Reading the interface of a minibinder for YceI

An arginine in a loop of YceI, a protein from Bacteroidota, meets the second helix of our 71-residue starting minibinder. That helix also crosses the target's strands, while the third helix lies against its leucine-rich N-terminal segment. Every structure and change in binding described here is computed, not measured.

Target sequence: MTRHLSLSAALLLATAACAQERYATRTGHIAFQSETPLEKIEAHNHKATSVFDVTTMAFEMAVLMKGFEFEKALMQEHFNENYVESDKYPKATFKGKVTGITAEDLKQSGSKAVTVEGELTLHGVTKPVKATGTMGLEPGGAIRASGTFTVKPEDHAITIPGMVRDNIAKEIAVTVQVDLTKL

Starting binder: DEEGERRFAALLEEMEERLRAGGVTDEAEIQARLAVAEMAVADIDEPTEESLAEIDRKMKEFVREYLRRRQ

Computed backbone of the complex, before any changes:
Amino acid sequence: MTRHLSLSAALLLATAACAQERYATRTGHIAFQSETPLEKIEAHNHKATSVFDVTTMAFEMAVLMKGFEFEKALMQEHFNENYVESDKYPKATFKGKVTGITAEDLKQSGSKAVTVEGELTLHGVTKPVKATGTMGLEPGGAIRASGTFTVKPEDHAITIPGMVRDNIAKEIAVTVQVDLTKL
Amino acid sequence: DEEGERRFAALLEEMEERLRAGGVTDEAEIQARLAVAEMAVADIDEPTEESLAEIDRKMKEFVREYLRRRQ
């Protein structure tokens, strides 16, 4: 149950009152890689949306699955139609918290190692994820963050046909990079 | 669904126009404010006319308050 619009409306009001405490972007970069002896597959999405709240350390992301670009158009078609079923499950979302850095750290330029823990909803299935990376305030005032984690397609009910199972890794490496602008 | 997506896209376009009319020229600042609306909608399973109208009203207030603070 989404807690519907009432919860979302309250969150929007809170953001208006605390705008200088949050950072956001619509051009986050998500890449994933599947590498096996038979094939290396990589895809990129440069339109991920993210919001980070410095007061609570809450970190959220959302991305449209159809925005992932593959080198091979046929692989992109299979990804959307057969693997993630993007017409039925158009987006992936993540909600979590950052540890390893404090609001005080983010008042000065610098970068620190961080852990981000939360829940990833992909293909309609929600699972815990732990990512590691870095976060810091850039001299120009943006927050730059990057991180990595792995995803098992089977954990999200994504079926890889037996004919191509040897071509696709059981664990997919995911990298995230965002430059977040102060609200 | 398809109509809801069109209405949300129109909301984002109007937000962008209001920000630019208010003197905001930095693309990163504009896009960051649009991200607030996108994240608010991200967890809605089936948007309704009421839910989109409420988001529209709140985002207009959000933009208005932001522009006032910039002065």
């Amino acid at each position: 149950m989404t807690r519907h619009l009432s919860l979302s409306a309250a969150l929007l009001l809170a953001t208006a009152a605390c705008a200088q405490e949050r950072y956001a972007t619509r051009t986050g970069h998500i890449a994933f890689q599947s590498e096996t002896p038979l094939e290396k597959i990589e895809a990129h999405n440069h339109k991920a949306t993210s919001v980070f709240d410095v007061t609570t350390m809450a970190f959220e992301m959302a991305v449209l699955m159809k925005g992932f670009e593959f080198e091979k158009a046929l692989m992109q078609e299979h990804f959307n139609e057969n693997y993630v079923e993007s017409d039925k499950y158009p987006k992936a979302t993540f909600k979590g918290k950052v540890t390893g850095i404090t609001a005080e750290d983010l008042k000065q330029s610098g970068s620190k190692a961080v852990t981000v823990e939360g829940e990833l909803t992909l293909h309609g299935v929600t699972k815990p994820v732990k990512a590691t990376g870095t976060m810091g305030l850039e001299p120009g005032g943006a927050i730059r963050a990057s991180g990595t984690f792995t995803v098992k397609p089977e954990d999200h009910a994504i079926t890889i046909p037996g004919m191509v199972r040897d071509n696709i890794a059981k664990e997919i490496a995911v990298t995230v990079q965002v430059d977040l602008t102060k609200l | 669904d398809e109509e809801g997506e069109r209405r949300f896209a129109a909301l984002l376009e109007e937000m962008e126009e209001r920000l630019r009319a208010g003197g905001v020229t930095d693309e990163a600042e504009i896009q960051a404010r649009l991200a607030v609306a996108e994240m608010a909608v991200a967890d809605i399973d089936e948007p309704t006319e009421e839910s989109l109208a409420e988001i529209d009203r709140k985002m207009k207030e959000f933009v208005r308050e932001y522009l006032r603070r910039r002065q």

Each variant adds mutations to the parent sequence, meaning the best binder so far.

Binder L12 grazes that arginine, target R26, while E29 brushes target T181 and A42 skims target A62, K91 and T93. Would L12Y+E29H+A42K hurt how this binder sticks? Yes, it's predicted to hurt badly. K42 forms a salt bridge with target E60 and Y12 rests on R26, but the binder shifts, and its Q31, L34 and E38 lose their packing against the arginine. Those losses may outweigh the gains.

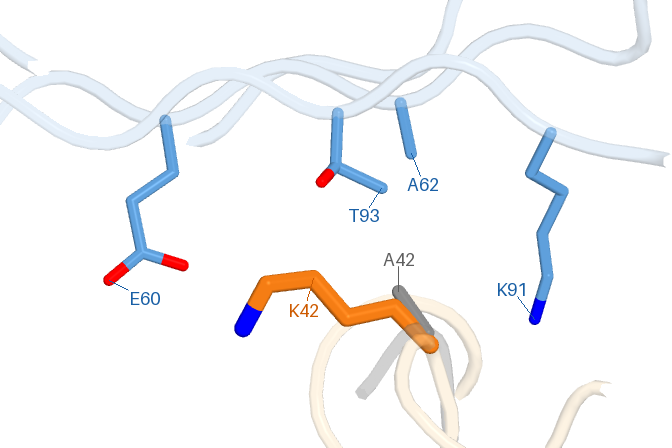
A42K near target E60, A62, K91 and T93, with the old side chain gray, the new one orange and target residues blue. Here and below, any dashes link polar atoms that lie close in one sampled model; the text goes by what most predictions agree on, which may be fewer bonds.

Binder L34 and A35 lie against target R26, A35 also meets target T25, and F62 grazes target T15. Is binding impaired by L34S+A35K+F62H? Yes, severely, in the prediction. No reliable bound arrangement emerges. A long, positive lysine beside an arginine is a plausible cause, though the mutations cannot be separated.

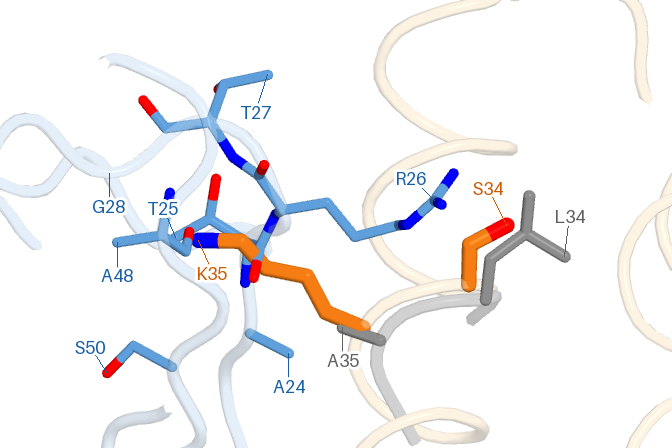
A35K and L34S, overlaid on the parent's pose, near target T25 and R26.

Binder V36 rests against the target's last residue, L183. Any binding penalty from V36G? Yes, a large predicted one, and the binder can no longer be placed with confidence. Glycine removes a hydrophobic side chain and tends to loosen helices, and either effect could matter.

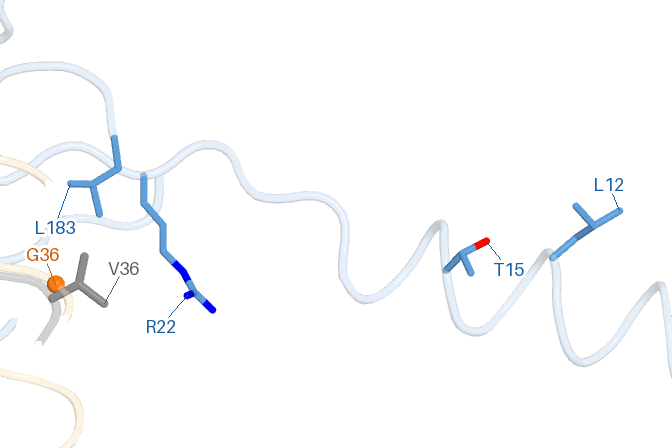
V36G with target L12, T15, R22 and L183.

Binder A42, in the loop after helix 2, only skims target A62, K91 and T93. Would A42V hurt binding? No, the prediction shows no real effect, so the parent sequence stays. The binder shifts, V42 makes a backbone hydrogen bond to target K91, and I44 reaches target L5, apparently without net benefit.

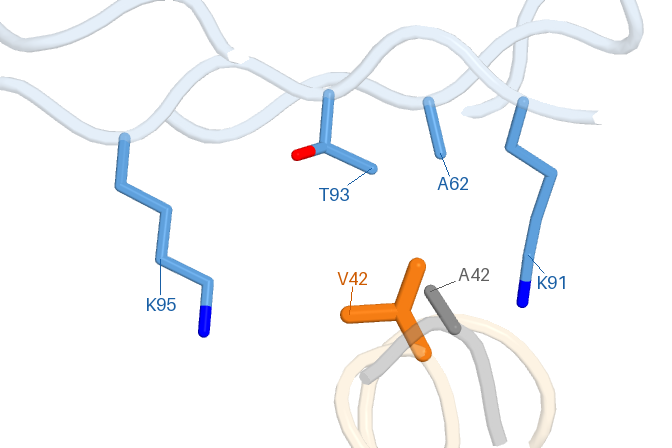
A42V with target A62, K91, T93 and K95.

Binder R33 leans on target L183, whereas E29 and A42 only brush the strands. Is binding impaired by E29S+R33Y+A42Y? Yes, it's modelled as weaker. Y33 keeps the L183 contact and Y42 settles against target A62 and K91. However, the binder moves, losing A32's packing on target T181 and E38's on target R26, which may explain the decline.

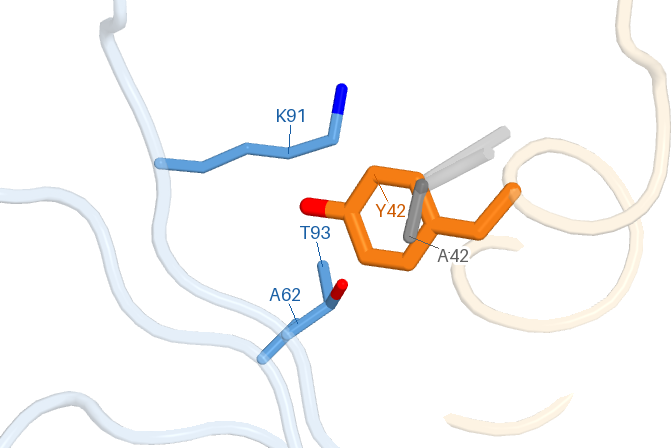
A42Y with target A62, K91 and T93.

Binder A35 sits against target T25 and R26. Any binding penalty from A35Y? Yes, a heavy one is predicted, and the binding mode becomes uncertain. The helix probably passes too close to the target here to fit an aromatic ring.

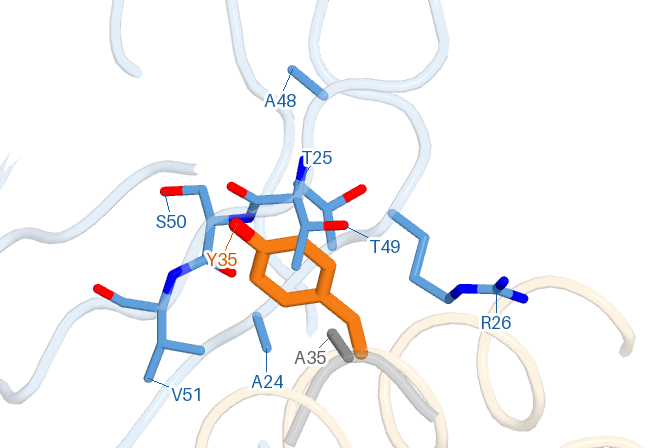
A35Y, overlaid on the parent's pose, near target T25, R26 and T49.

Binder E29 grazes target T181. Would E29Y hurt how the binder holds on? Yes, it's expected to hurt. Y29 and binder A32 now reach target L183, but the shifted binder loses Q31's and E38's packing against target R26. The bulky ring may win its contact at the expense of others.

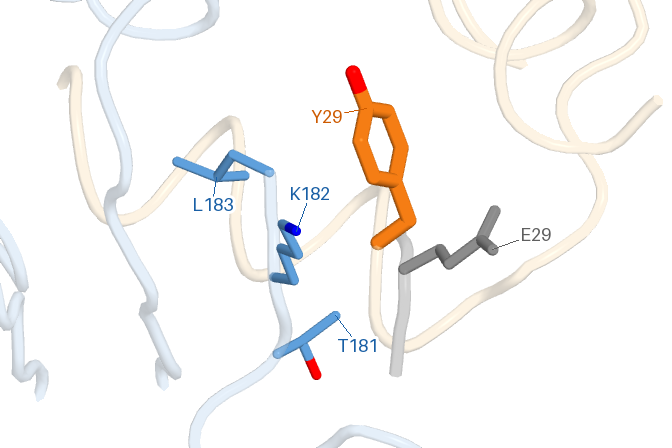
E29Y with target T181, K182 and L183.

Binder A28 rests on target T181, E29 brushes it, and R33 lies against target L183. Is binding impaired by A28K+E29L+R33V? Not at all; predicted binding is greatly enhanced, and this becomes the parent sequence. L29 packs against target L183, while K28 and V33 make only glancing contacts. Binder V36 gains target V51, and binder Y66 both packs against L183 and hydrogen-bonds to its backbone. A better hydrophobic fit around the target's C-terminus seems likely, though no single mutation can take the credit.

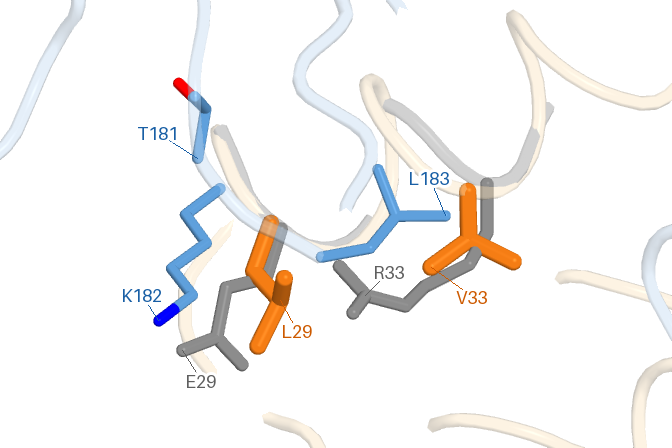
R33V and E29L with target T181, K182 and L183.

Binder M39 spans target T49, V51, E60, M61 and A62 on the strands, while L29 and, faintly, V33 meet target L183. Any binding penalty from L29F+V33A+M39Q? Yes, a steep computed penalty, with no trustworthy complex. Polar glutamine may suit this partly hydrophobic patch poorly, and the other mutations could disturb the fit around L183.

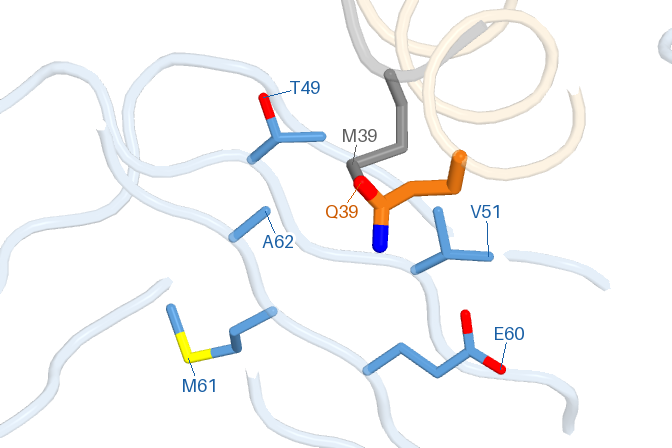
M39Q with target T49, V51, E60, M61 and A62.

Binder Q31 hydrogen-bonds to target R26, A35 lies against that same arginine, and M39 covers the strands. Would Q31W+A35T+M39V hurt binding? Yes, it's predicted to hurt greatly, leaving the binder's position unresolved. Threonine and valine branch near the backbone and are less comfortable in helices, which may compound the loss of glutamine's amide.

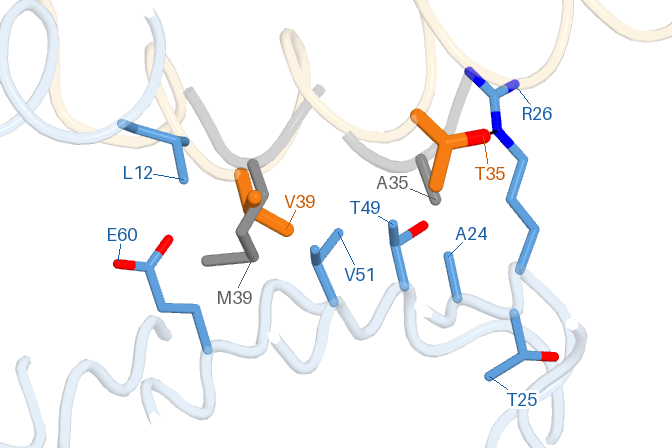
M39V and A35T with target T25, R26, T49, V51 and E60.

Binder A32 nestles against target A24 and T181, M39 lies on the strands, and R69 hydrogen-bonds to the backbone of target A16. Is binding impaired by A32L+M39W+R69M? Yes, it's modelled as much weaker, without a dependable placement. Two larger side chains on the contact face of helix 2 could crowd the target, and methionine cannot replace arginine's hydrogen bond.

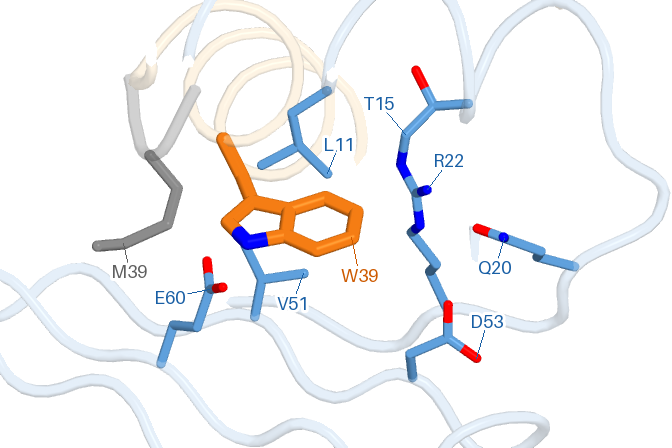
M39W, overlaid on the parent's pose, near target R22, V51 and E60.

Binder P47, in the loop before helix 3, has no lasting contact with the target. Any binding penalty from P47Y? None; it's a predicted bonus, and the mutation joins the parent sequence. Y47 makes no consistent contact either, so the cause is unclear. Elsewhere, binder E5 and D43 gain salt bridges to target K91 and R3 respectively, while binder A42 loses a backbone hydrogen bond to K91. Perhaps removing proline lets the loop settle differently.

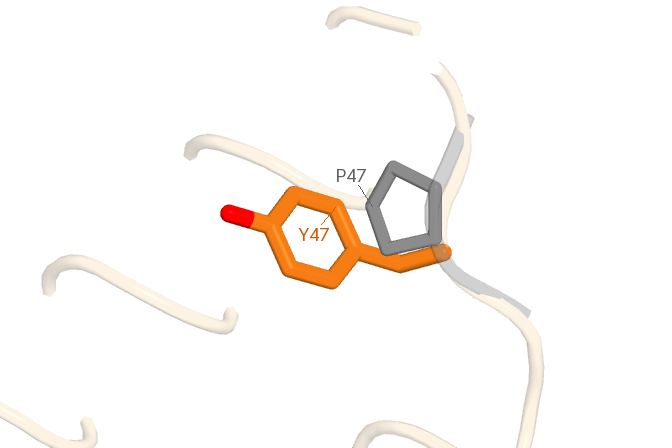
P47Y, with no target residue near enough to draw.

Binder Q31 both packs against target R26 and hydrogen-bonds to it. Would Q31W alone hurt binding? Yes, it's expected to hurt considerably. W31 still touches R26, but the hydrogen bond is gone, and the binder shifts, losing L34's packing there and both new salt bridges. The arginine seems to need a hydrogen-bond acceptor here, which tryptophan's side chain lacks.

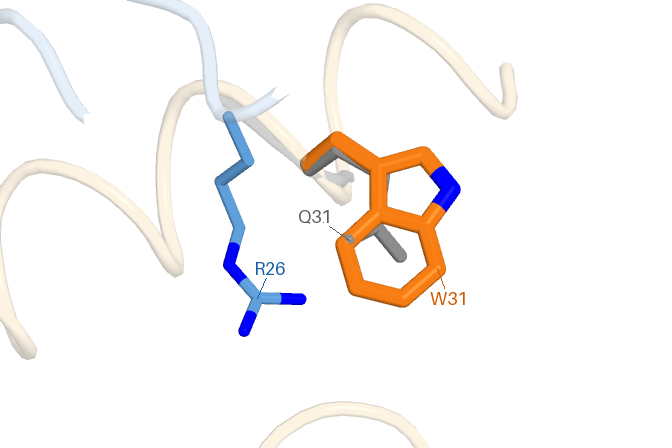
Q31W with target R26.

Binder A35 touches target R26, E38 forms a salt bridge with R26 and a hydrogen bond with target T49, and M39 covers the strands. Is binding impaired by A35D+E38Y+M39V? Yes, the computed loss is large, and no clear binding mode remains. Removing the glutamate, shortening the methionine and putting a charge into a tight space could each contribute.

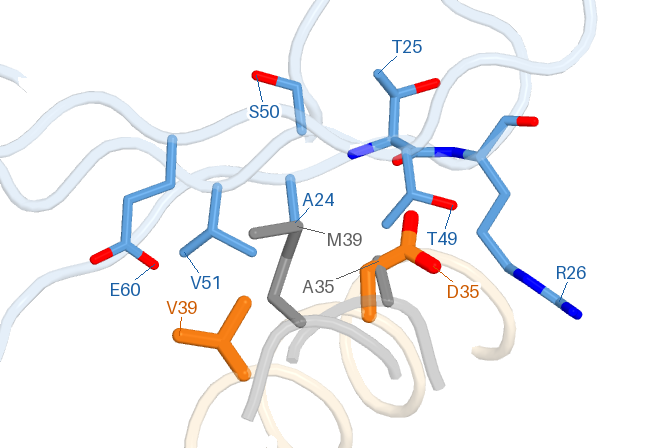
M39V and A35D, overlaid on the parent's pose, near target R26, T49, V51 and E60.

On helix 3, binder E54 skims target L5, L7 and A10, and E61 rests on target A14; on helix 2, A35 meets target R26. Any binding penalty from A35Q+E54D+E61D? Yes, a large predicted one, with the complex left uncertain. Both aspartates preserve the charge, so suspicion falls on enlarging A35, although this variant does not isolate it.

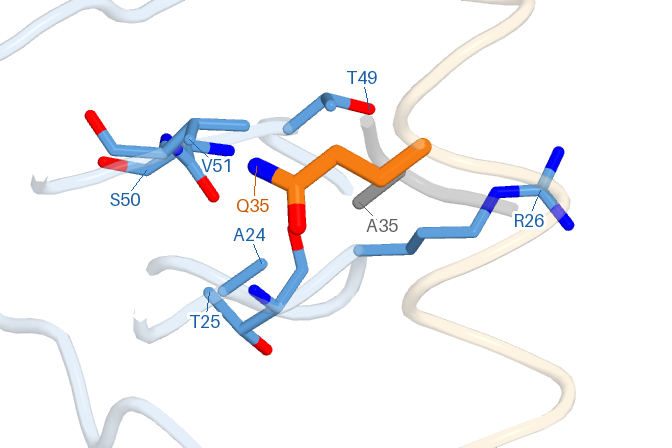
A35Q, overlaid on the parent's pose, near target T25, R26 and T49.

The best design overall carries A28K+E29L+R33V+P47Y and is predicted to bind far better than the start.

Final binder: DEEGERRFAALLEEMEERLRAGGVTDEKLIQAVLAVAEMAVADIDEYTEESLAEIDRKMKEFVREYLRRRQ

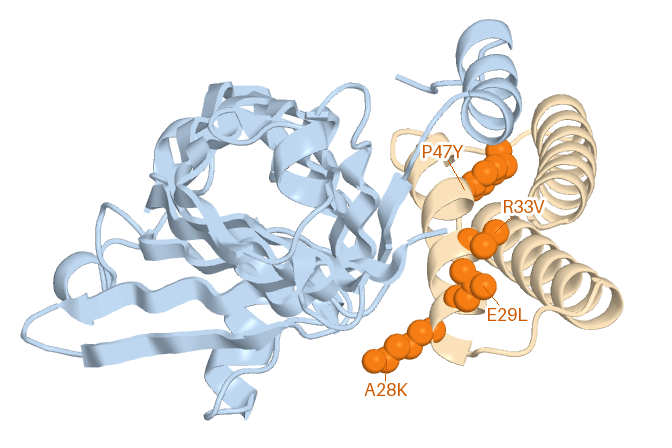
The final complex, with the target pale blue, the binder pale orange and the side chains that differ from the start as orange spheres.

So what does YceI want from a binder? The predictions favor a helix that surrounds target R26, with a hydrogen-bond acceptor at binder position 31 and a small side chain at 35, supported by L34's packing and E38's salt bridge. Against the strands, they favor hydrophobic V36 and keep small A32 and long, flexible M39, though the latter two are only mutated in combinations. Around target L183, the favored design offers L29, V36 and Y66. Binder acids E5 and D43 pair with the target's positive side chains, and tyrosine is preferred to proline at 47, apparently indirectly.

The predictions argue against enlarging binder A35, stripping V36 to glycine, or placing tryptophan at 31 or tyrosine at 29. They also suggest caution with any new contact that costs the binder its packing around target R26.